# Design review of a nanobody against an anti-sigma factor kinase

The starting design was a 120-residue nanobody set against helices and loops of its target, an anti-sigma regulatory factor and serine/threonine protein kinase from Promicromonosporaceae. None of these binders was made or tested; all structures and outcomes were computed.

Target sequence: MIVRRELDAAPSAVDEVLELVDGLTAGLGETVAFDLRLACEEIFVNIVSYAYPGGTGRASLTWEHDPVARRVTVTFEDSGIPFNPLDQPAPDLGVPIAEREIGGLGIVMARQRVDEMRYERAHGRNVLTLVKECRA

Starting nanobody: QVKLQQSGGGLVQPGGSLRLSCAASESVIRNSDVGWYRQAPGNQRELVATISRRGLPIYADSVKGRFTISRDNAKNTVYLQMNNLEPGDTAVYYCNLNVAIDPYEAADYWGQGTQVTVSS

Predicted complex (target, then binder):
């Protein structure tokens, strides 16, 4: 199953992304649904925040569910400025966790929710892919 | 090292209410995903409710409309309000906190567990 959605890269579209993910994760189990919802929210908020500085733009979400492989692949694309959210500076591990300045906090937490996350810049687009193993 | 201290729980009659609390030793709740899980004897630990660092709650179908997850960032504490309790809610309840510790890893922390028993 493949589903594609075009979206405004805007805060008003966050609920649209979450509703889409809720519908597409129906029947995949509550843990898988929760993990994919959290990961997709963090990725999309990152696009809204950084892809189009001072302006607006478009994004796309491609959802691929392979029930034989028991795998969901989600691909986010935008035409904004080059920005790899996976390329974050190391924090100062000498301070307590509460005091650490961790850039990309949401992306780090999203990476823990999924089995793979990768970034590429291709054909003038940012392409961020996540993979979640699941039971269908 | 983040430590989670649970309180609340106990014995209650069917239809009763309890409020579980989970306090973190460091001020990290604001930037964490927080959850409540439960485990009845002979069963796997199951998700009850979660609230993301962005404040979005998600509930297991079995508890929707009866349980409410919340957090108080000022008190560094998360709560589970359990209303209209049923015997099927009897379990050990665990709080979970997931927080980023570096750009590549987030850590899970678990509370010690608290027993909730719903019986006549």
């Amino acid at each position: 199953m493949i589903v594609r959605r075009e979206l405004d890269a805007a805060p008003s579209a966050v609920d649209e992304v979450l509703e889409l993910v809720d519908g597409l994760t129906a029947g995949l189990g509550e843990t898988v649904a929760f993990d994919l919802r959290l990961a997709c929210e963090e990725i999309f908020v990152n696009i809204v925040s950084y892809a189009y500085p001072g302006g607006t733009g478009r994004a796309s979400l491609t959802w691929e569910h392979d029930p034989v492989a028991r795998r969901v692949t989600v691909t986010f694309e935008d035409s904004g400025i080059p920005f790899n959210p996976l390329d974050q500076p190391a924090p100062d591990l000498g301070v307590p966790i509460a005091e650490r300045e961790i850039g990309g906090l949401g992306i780090v937490m999203a990476r823990q929710r999924v089995d793979e996350m990768r970034y590429e810049r291709a054909h003038g687009r940012n392409v961020l892919t996540l993979v979640k193993e699941c039971r269908a | 090292q983040v430590k989670l201290q649970q309180s609340g729980g106990g014995l209650v009659q069917p239809g009763g209410s309890l409020r579980l609390s989970c306090a973190a030793s460091e001020s990290v709740i604001r930037n964490s995903d927080v959850g409540w899980y439960r485990q009845a004897p002979g069963n796997q630990r199951e998700l009850v409710a979660t609230i993301s660092r962005r404040g979005l709650p998600i509930y297991a179908d079995s508890v929707k409309g009866r349980f409410t997850i919340s957090r108080d960032n000022a008190k560094n504490t998360v709560y589970l309000q359990m209303n209209n309790l049923e015997p099927g809610d009897t379990a050990v309840y665990y709080c979970n906190l997931n927080v980023a510790i570096d750009p590549y890893e987030a850590a899970d922390y678990w509370g010690q567990g608290t027993q909730v028993t719903v019986s006549s």

The binder's CDR2 lay along the target helix bearing Phe34, Arg37 and Glu42, with binder Arg53 and Arg54 both salt-bridged to Glu42. In CDR1, Asp33 paired with target Arg113. CDR3 reached the target loop around Pro91 and hydrogen-bonded to target Gln112. Each mutant was built from and compared with the best design so far, called the reference.

## 1. Ala100Lys and Ala107Leu

In the model, Ala100Lys with Ala107Leu rendered the binder far less sticky toward the target. In CDR3, Ala100 had rested on target Leu105 and Val108, while Ala107 grazed target Gln112. A long, charged lysine may suit that hydrophobic patch poorly, but the mutant could not be placed reliably and neither replacement was tried alone.

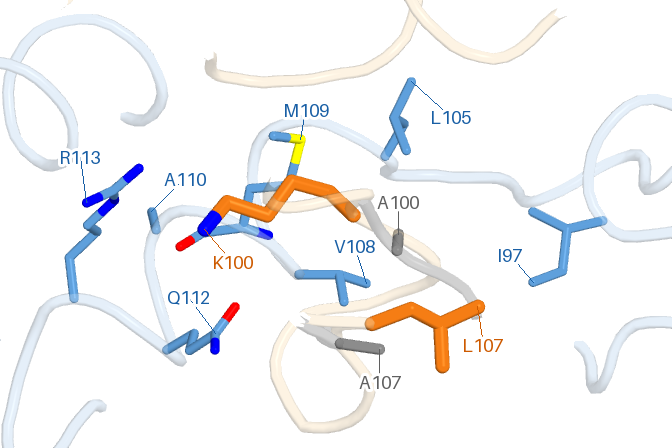
Ala100Lys and Ala107Leu laid onto the earlier pose near target Leu105, Val108 and Gln112, with old side chains gray, new ones orange and target residues blue. The close-ups each come from a single predicted structure, whose polar contacts are dashed; the text follows the consensus of the predictions, so the two can differ.

## 2. Arg54Lys and Pro103Ala

Following Arg54Lys and Pro103Ala, predicted binding was reduced. Lysine kept the charge that had paired with target Glu42, while alanine removed a rigid CDR3 ring from beside target Gln88, Ala90 and Pro91. Shorter reach or a looser loop could be responsible; the pose was too uncertain to tell.

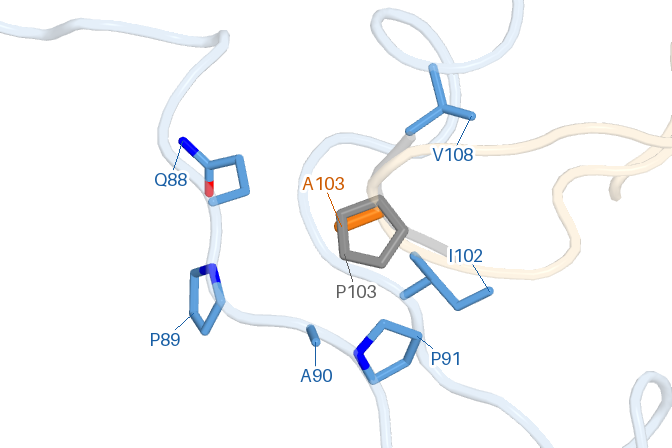
Pro103Ala near target Gln88, Ala90 and Pro91.

## 3. Ser52Asp and Pro103Arg

The pair Ser52Asp and Pro103Arg was predicted to underperform the reference by a wide margin. Ser52 in CDR2 had sat near target Leu38 and Glu41, where an added acid might be repelled, and CDR3 again lost its proline. No dependable pose emerged, and the starting design remained the reference.

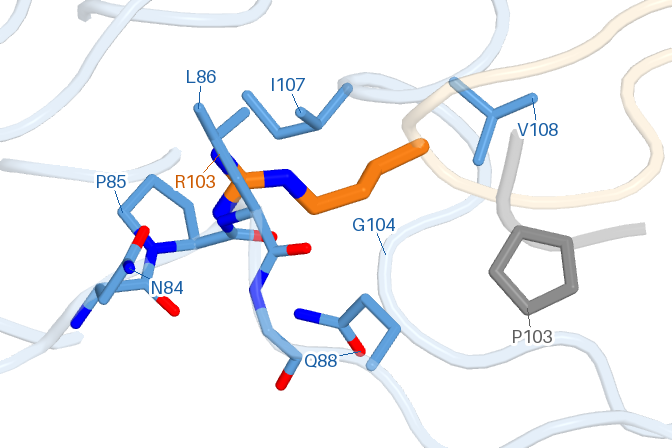
Pro103Arg laid onto the earlier pose near target Asp87, Gln88 and Val108.

## 4. Thr50Val and Arg54Tyr

As modelled, Thr50Val with Arg54Tyr made the binder far stickier, and this CDR2 mutant became the reference. Valine kept threonine's contact with target Phe34 and added Leu38. Tyrosine lay against target Glu41, Glu42 and Val45, exchanging the Glu42 salt bridge for a hydrogen bond. Its ring and hydroxyl plausibly suit this partly apolar, partly acidic surface. Elsewhere, binder Ser52 gained a hydrogen bond to target Glu41, while binder Asn31 and Arg53 left target Leu105.

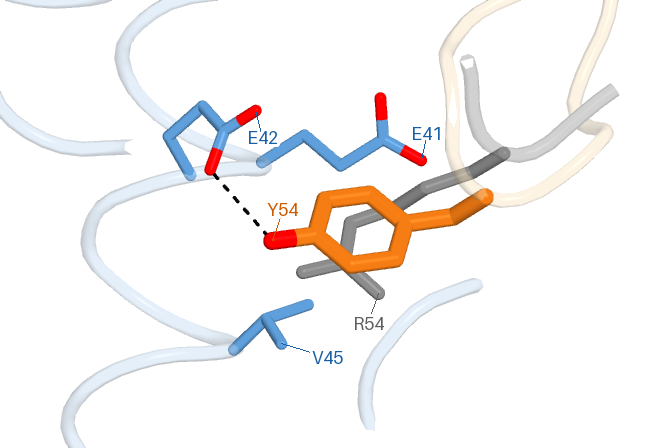
Arg54Tyr with target Glu41, Glu42 and Val45.

## 5. Ile58Tyr

After Ile58Tyr, predicted binding was essentially unaltered, and isoleucine stayed. This CDR2 position had touched target Phe34, Arg37 and Leu38. Tyrosine kept Phe34 and Arg37 but lost Leu38, so the larger ring apparently offered no net advantage.

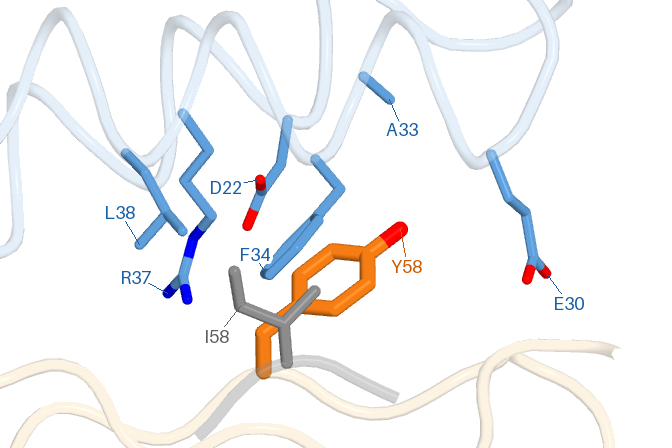
Ile58Tyr with target Phe34, Arg37 and Leu38.

## 6. Arg53Thr and Ile58Val

Arg53Thr combined with Ile58Val fell far short of the reference in predicted binding. Arg53 had formed a salt bridge with target Glu42 and leaned on Met109, but threonine scarcely reached either. Valine also lost target Leu38. The missing charge pair was a likely cause, though both side chains were shortened together.

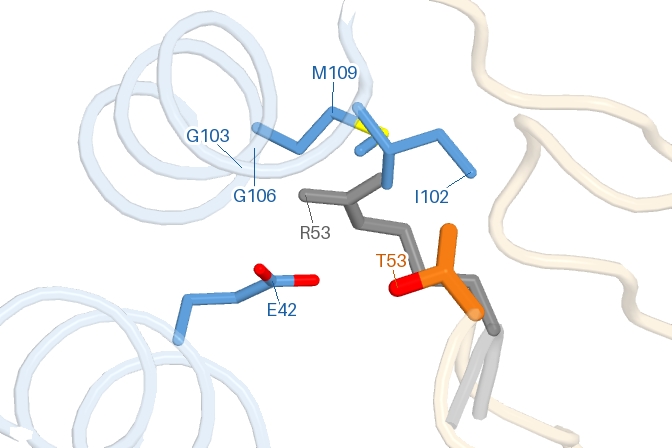
Arg53Thr with target Glu42 and Met109.

## 7. Asn98Phe

Asn98Phe rendered the binder stickier in the prediction and was carried forward. This CDR3 residue gave up a hydrogen bond to target Gln112 and settled against target Met109 and Arg113. An aromatic ring against methionine and the long arginine side chain was probably worth more than the polar bond.

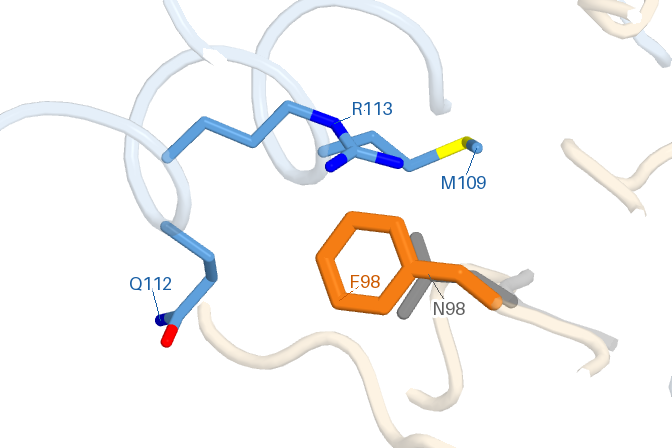
Asn98Phe with target Met109, Gln112 and Arg113.

## 8. Phe98Pro

Following Phe98Pro, computed binding was greatly reduced, so phenylalanine stayed. Proline still touched target Met109 but no longer Arg113, and binder Asp33 lost its own contact with Met109. Besides covering less surface, proline may have strained the backbone at the base of CDR3.

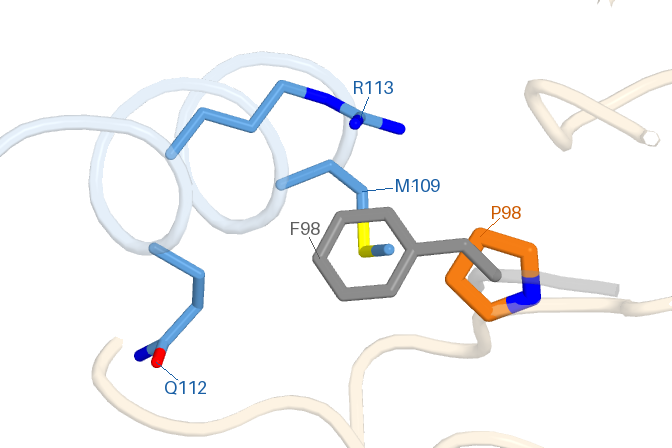
Phe98Pro with target Met109, Gln112 and Arg113.

## 9. Tyr59Gly, Tyr104Phe and Tyr109Asn

The set Tyr59Gly, Tyr104Phe and Tyr109Asn was predicted to trail far behind the reference, and gave no trustworthy pose. Tyr59 in CDR2 and Tyr109 in CDR3 had only brushed target Phe34 and Ile97, respectively. Binder Tyr104 had bonded to target Gln112 through its backbone, as phenylalanine also could. These contacts did not explain the loss; the nanobody's own loops may have been unsettled.

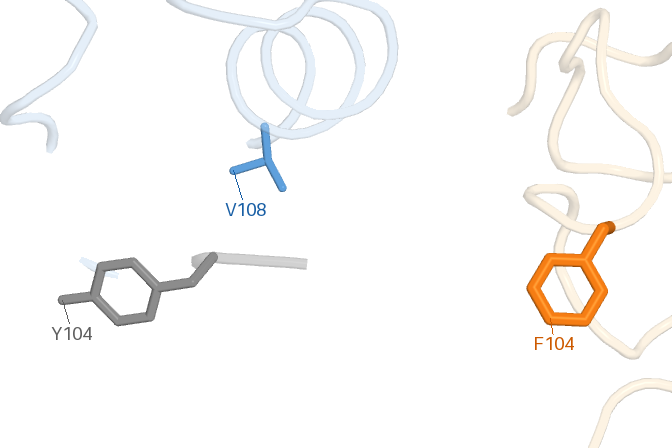
Tyr104Phe laid onto the earlier pose near target Val108.

## 10. Leu56Phe

In the model, Leu56Phe made the binder stickier, and it joined the reference. Leucine at this CDR2 position had only skimmed target Val14, Asp15, Leu18, Arg37 and Glu41. Phenylalanine pressed against Val14, Leu18 and Glu41, suggesting that its ring filled a partly hydrophobic gap that leucine could not span.

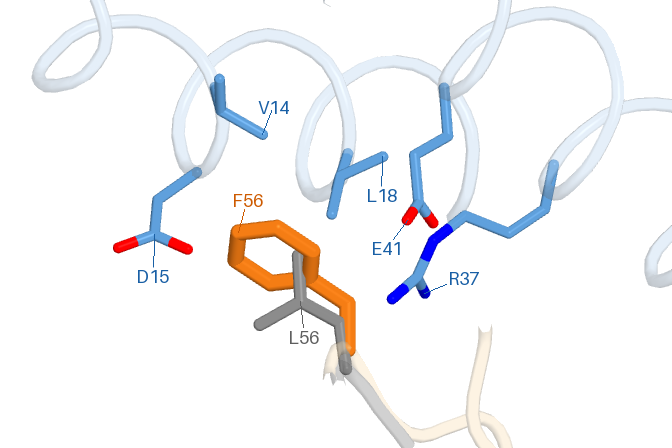
Leu56Phe with target Val14, Leu18 and Glu41.

## 11. Val50Thr

With the reversion Val50Thr, predicted binding was reduced, and valine was kept. Threonine held on to target Phe34 but lost Leu38. Because the two side chains are similar in shape, the site seemed to prefer a methyl to a hydroxyl. This isolated a benefit from one of the fourth mutant's replacements.

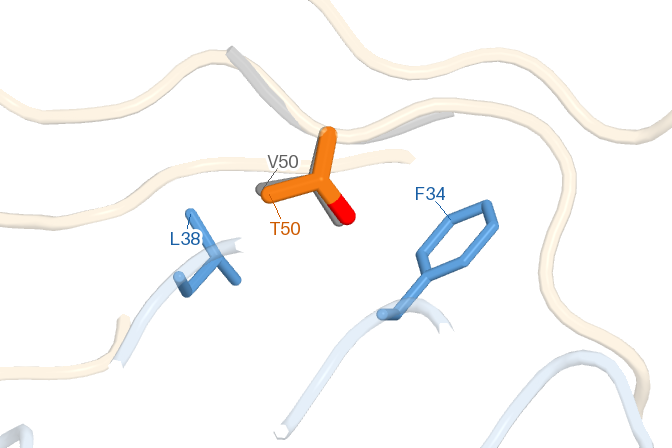
Val50Thr with target Phe34 and Leu38.

## 12. Asp33Tyr, Ile58Phe and Asp102Ser

Together, Asp33Tyr, Ile58Phe and Asp102Ser outperformed the reference in predicted binding, and all were carried forward. In CDR1, tyrosine surrendered aspartate's salt bridge to target Arg113, kept Met109, and spread onto Phe34, Leu38 and Glu42, hydrogen-bonding to the last. Binder Phe58 kept target Phe34 and Arg37 and traded Leu38 for Ala33. In CDR3, Ser102 largely withdrew from target Leu93.

Nearby, target Leu38 lost binder Val50 and gained binder Phe98. The tyrosine's broad coverage looked useful, but this mutant alone could not assign credit.

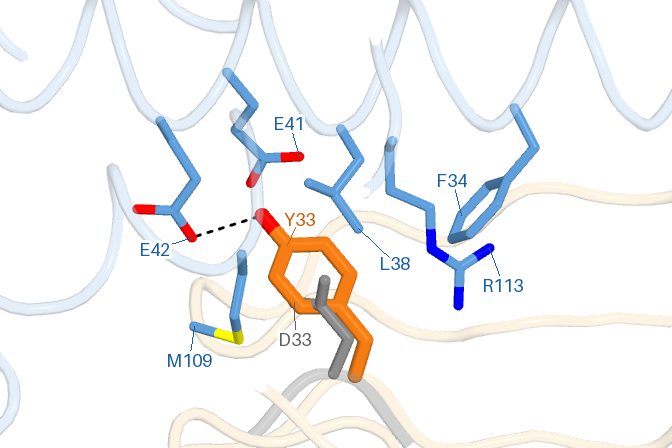
Asp33Tyr with target Phe34, Leu38, Glu42 and Met109.

## 13. Tyr33Met

Tyr33Met left the modelled binder less sticky. Methionine retained target Phe34 and Leu38 but lost Met109 and Glu42, including the hydrogen bond. Hydrophobic character alone apparently could not stand in for tyrosine.

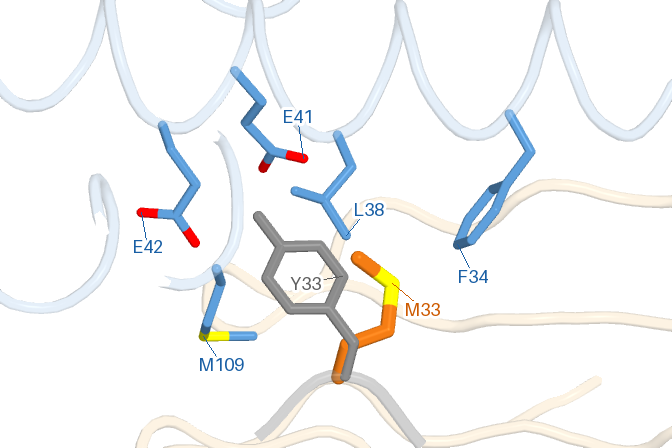
Tyr33Met with target Phe34, Leu38, Glu42 and Met109.

## 14. Tyr33Gln

Following Tyr33Gln, predicted binding was reduced, and tyrosine stayed. Although glutamine can donate hydrogen bonds, it too kept only target Phe34 and Leu38. Both replacements suggested that a rigid ring tipped with a hydroxyl helped this position reach target Glu42 and Met109 together.

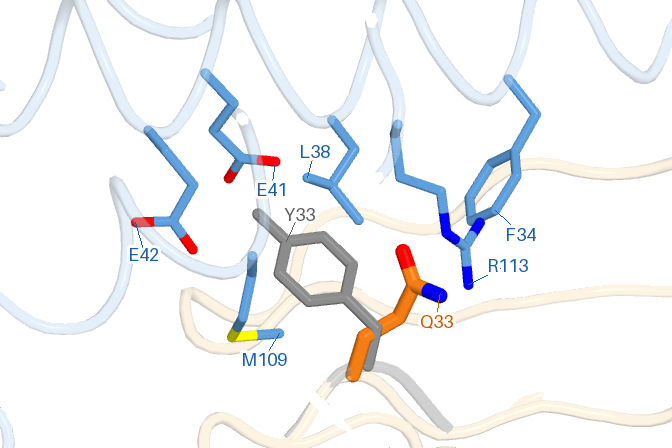
Tyr33Gln with target Phe34, Leu38, Glu42 and Met109.

## 15. Asn31Ser and Pro103Asp

Asn31Ser with Pro103Asp roughly matched the reference in predicted binding and was not adopted. In CDR1, serine lost asparagine's contact with target Ile102. In CDR3, aspartate kept target Ala90 and exchanged Leu93 for Pro91. Proline therefore seemed dispensable here, which cautioned against blaming the second and third mutants simply on its removal.

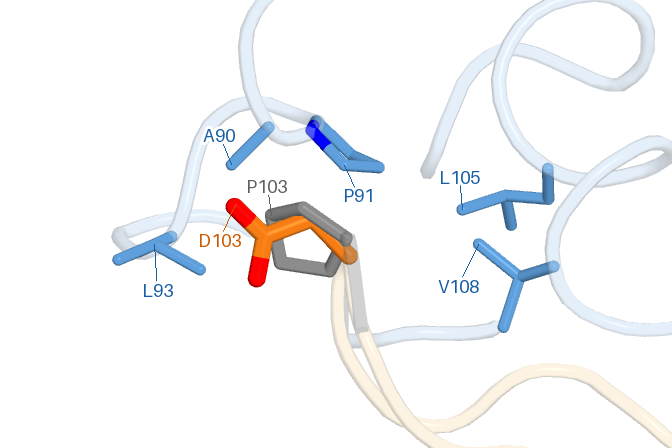
Pro103Asp with target Ala90, Pro91 and Leu93.

## 16. Asn31Ile

As computed, Asn31Ile made the binder neither appreciably more nor less sticky, and asparagine remained. Both side chains rested on target Ile102, so extra hydrophobicity in this part of CDR1 appeared to add little.

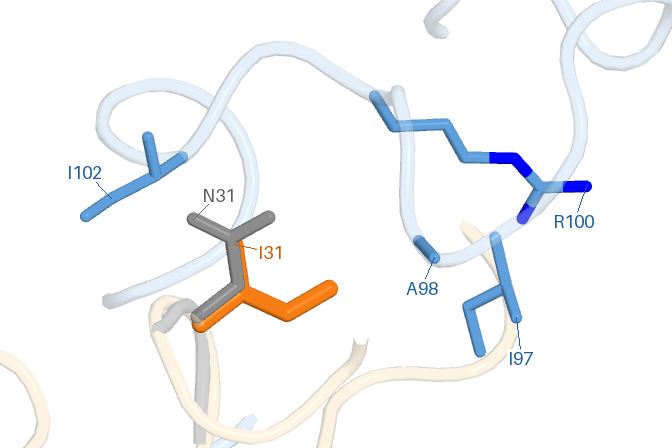
Asn31Ile with target Ile97 and Ile102.

## 17. Ile101Arg

After Ile101Arg, expected binding was about the same, and the reference stood. In CDR3, isoleucine had touched target Ile97 and made a backbone hydrogen bond to target Arg100. Arginine found no lasting partner, and binder Pro103 lost target Ala90. These contacts presumably contributed little.

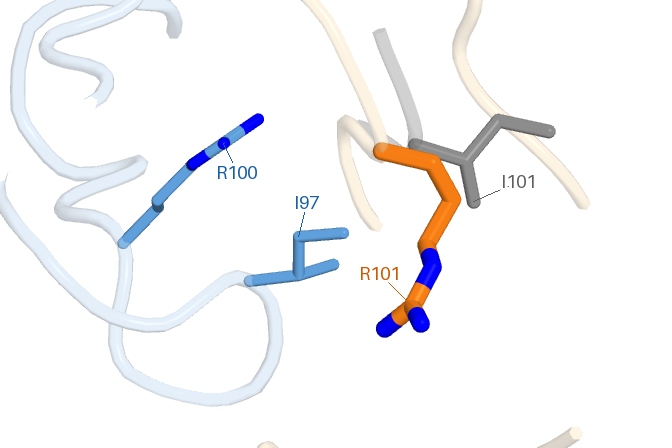
Ile101Arg with target Ile97 and Arg100.

## 18. Arg53Lys

Arg53Lys was predicted to be about level with the reference, and arginine was retained. Lysine preserved the salt bridge to target Glu42 and the contact with Met109, while losing arginine's packing and hydrogen bond with target Ile102. Read alongside the sixth mutant, this suggested that length and positive charge mattered most.

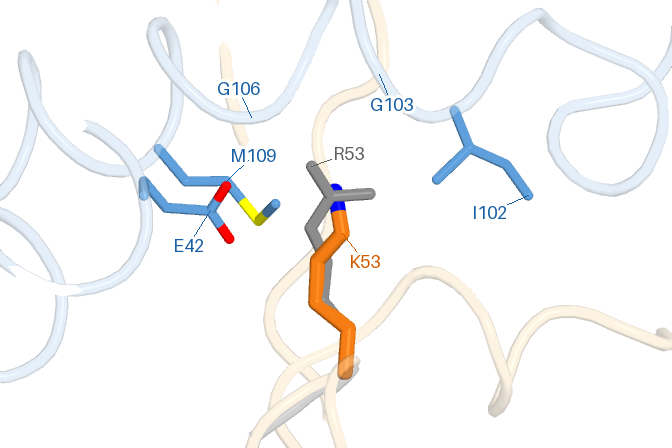
Arg53Lys with target Glu42, Ile102 and Met109.

## The final design and what the target wants

The best design was the twelfth mutant, predicted to bind far better than the start, with a confidently modelled interface. It carried Asp33Tyr, Thr50Val, Arg54Tyr, Leu56Phe, Ile58Phe, Asn98Phe and Asp102Ser.

Final nanobody: QVKLQQSGGGLVQPGGSLRLSCAASESVIRNSYVGWYRQAPGNQRELVAVISRYGFPFYADSVKGRFTISRDNAKNTVYLQMNNLEPGDTAVYYCNLFVAISPYEAADYWGQGTQVTVSS

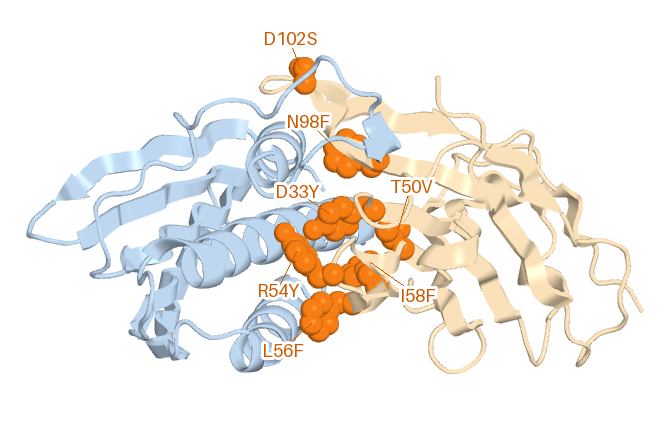
The final complex, with the target pale blue, the binder pale orange and side chains that differ from the start as orange spheres.

The predictions favored aromatic and apolar coverage of the target's helices, with polar partners for its Glu42. Single replacements supported binder Tyr33 across target Phe34, Leu38, Glu42 and Met109; binder Val50 beside target Phe34; binder Phe56 on target Val14 and Leu18; and binder Phe98 on target Met109 and Arg113. Either arginine or lysine served at binder position 53. Binder Tyr54 and Phe58 fitted the pattern, although their contributions were never isolated, while positions 31, 101 and 103 tolerated some change without gain.

The predictions disfavored methionine or glutamine at binder position 33, threonine at 50 and proline at 98. Less certainly, because the replacements came in groups, they argued against shortening residue 53, adding charge at 52 or 100, placing arginine at 103, or removing several tyrosines at once.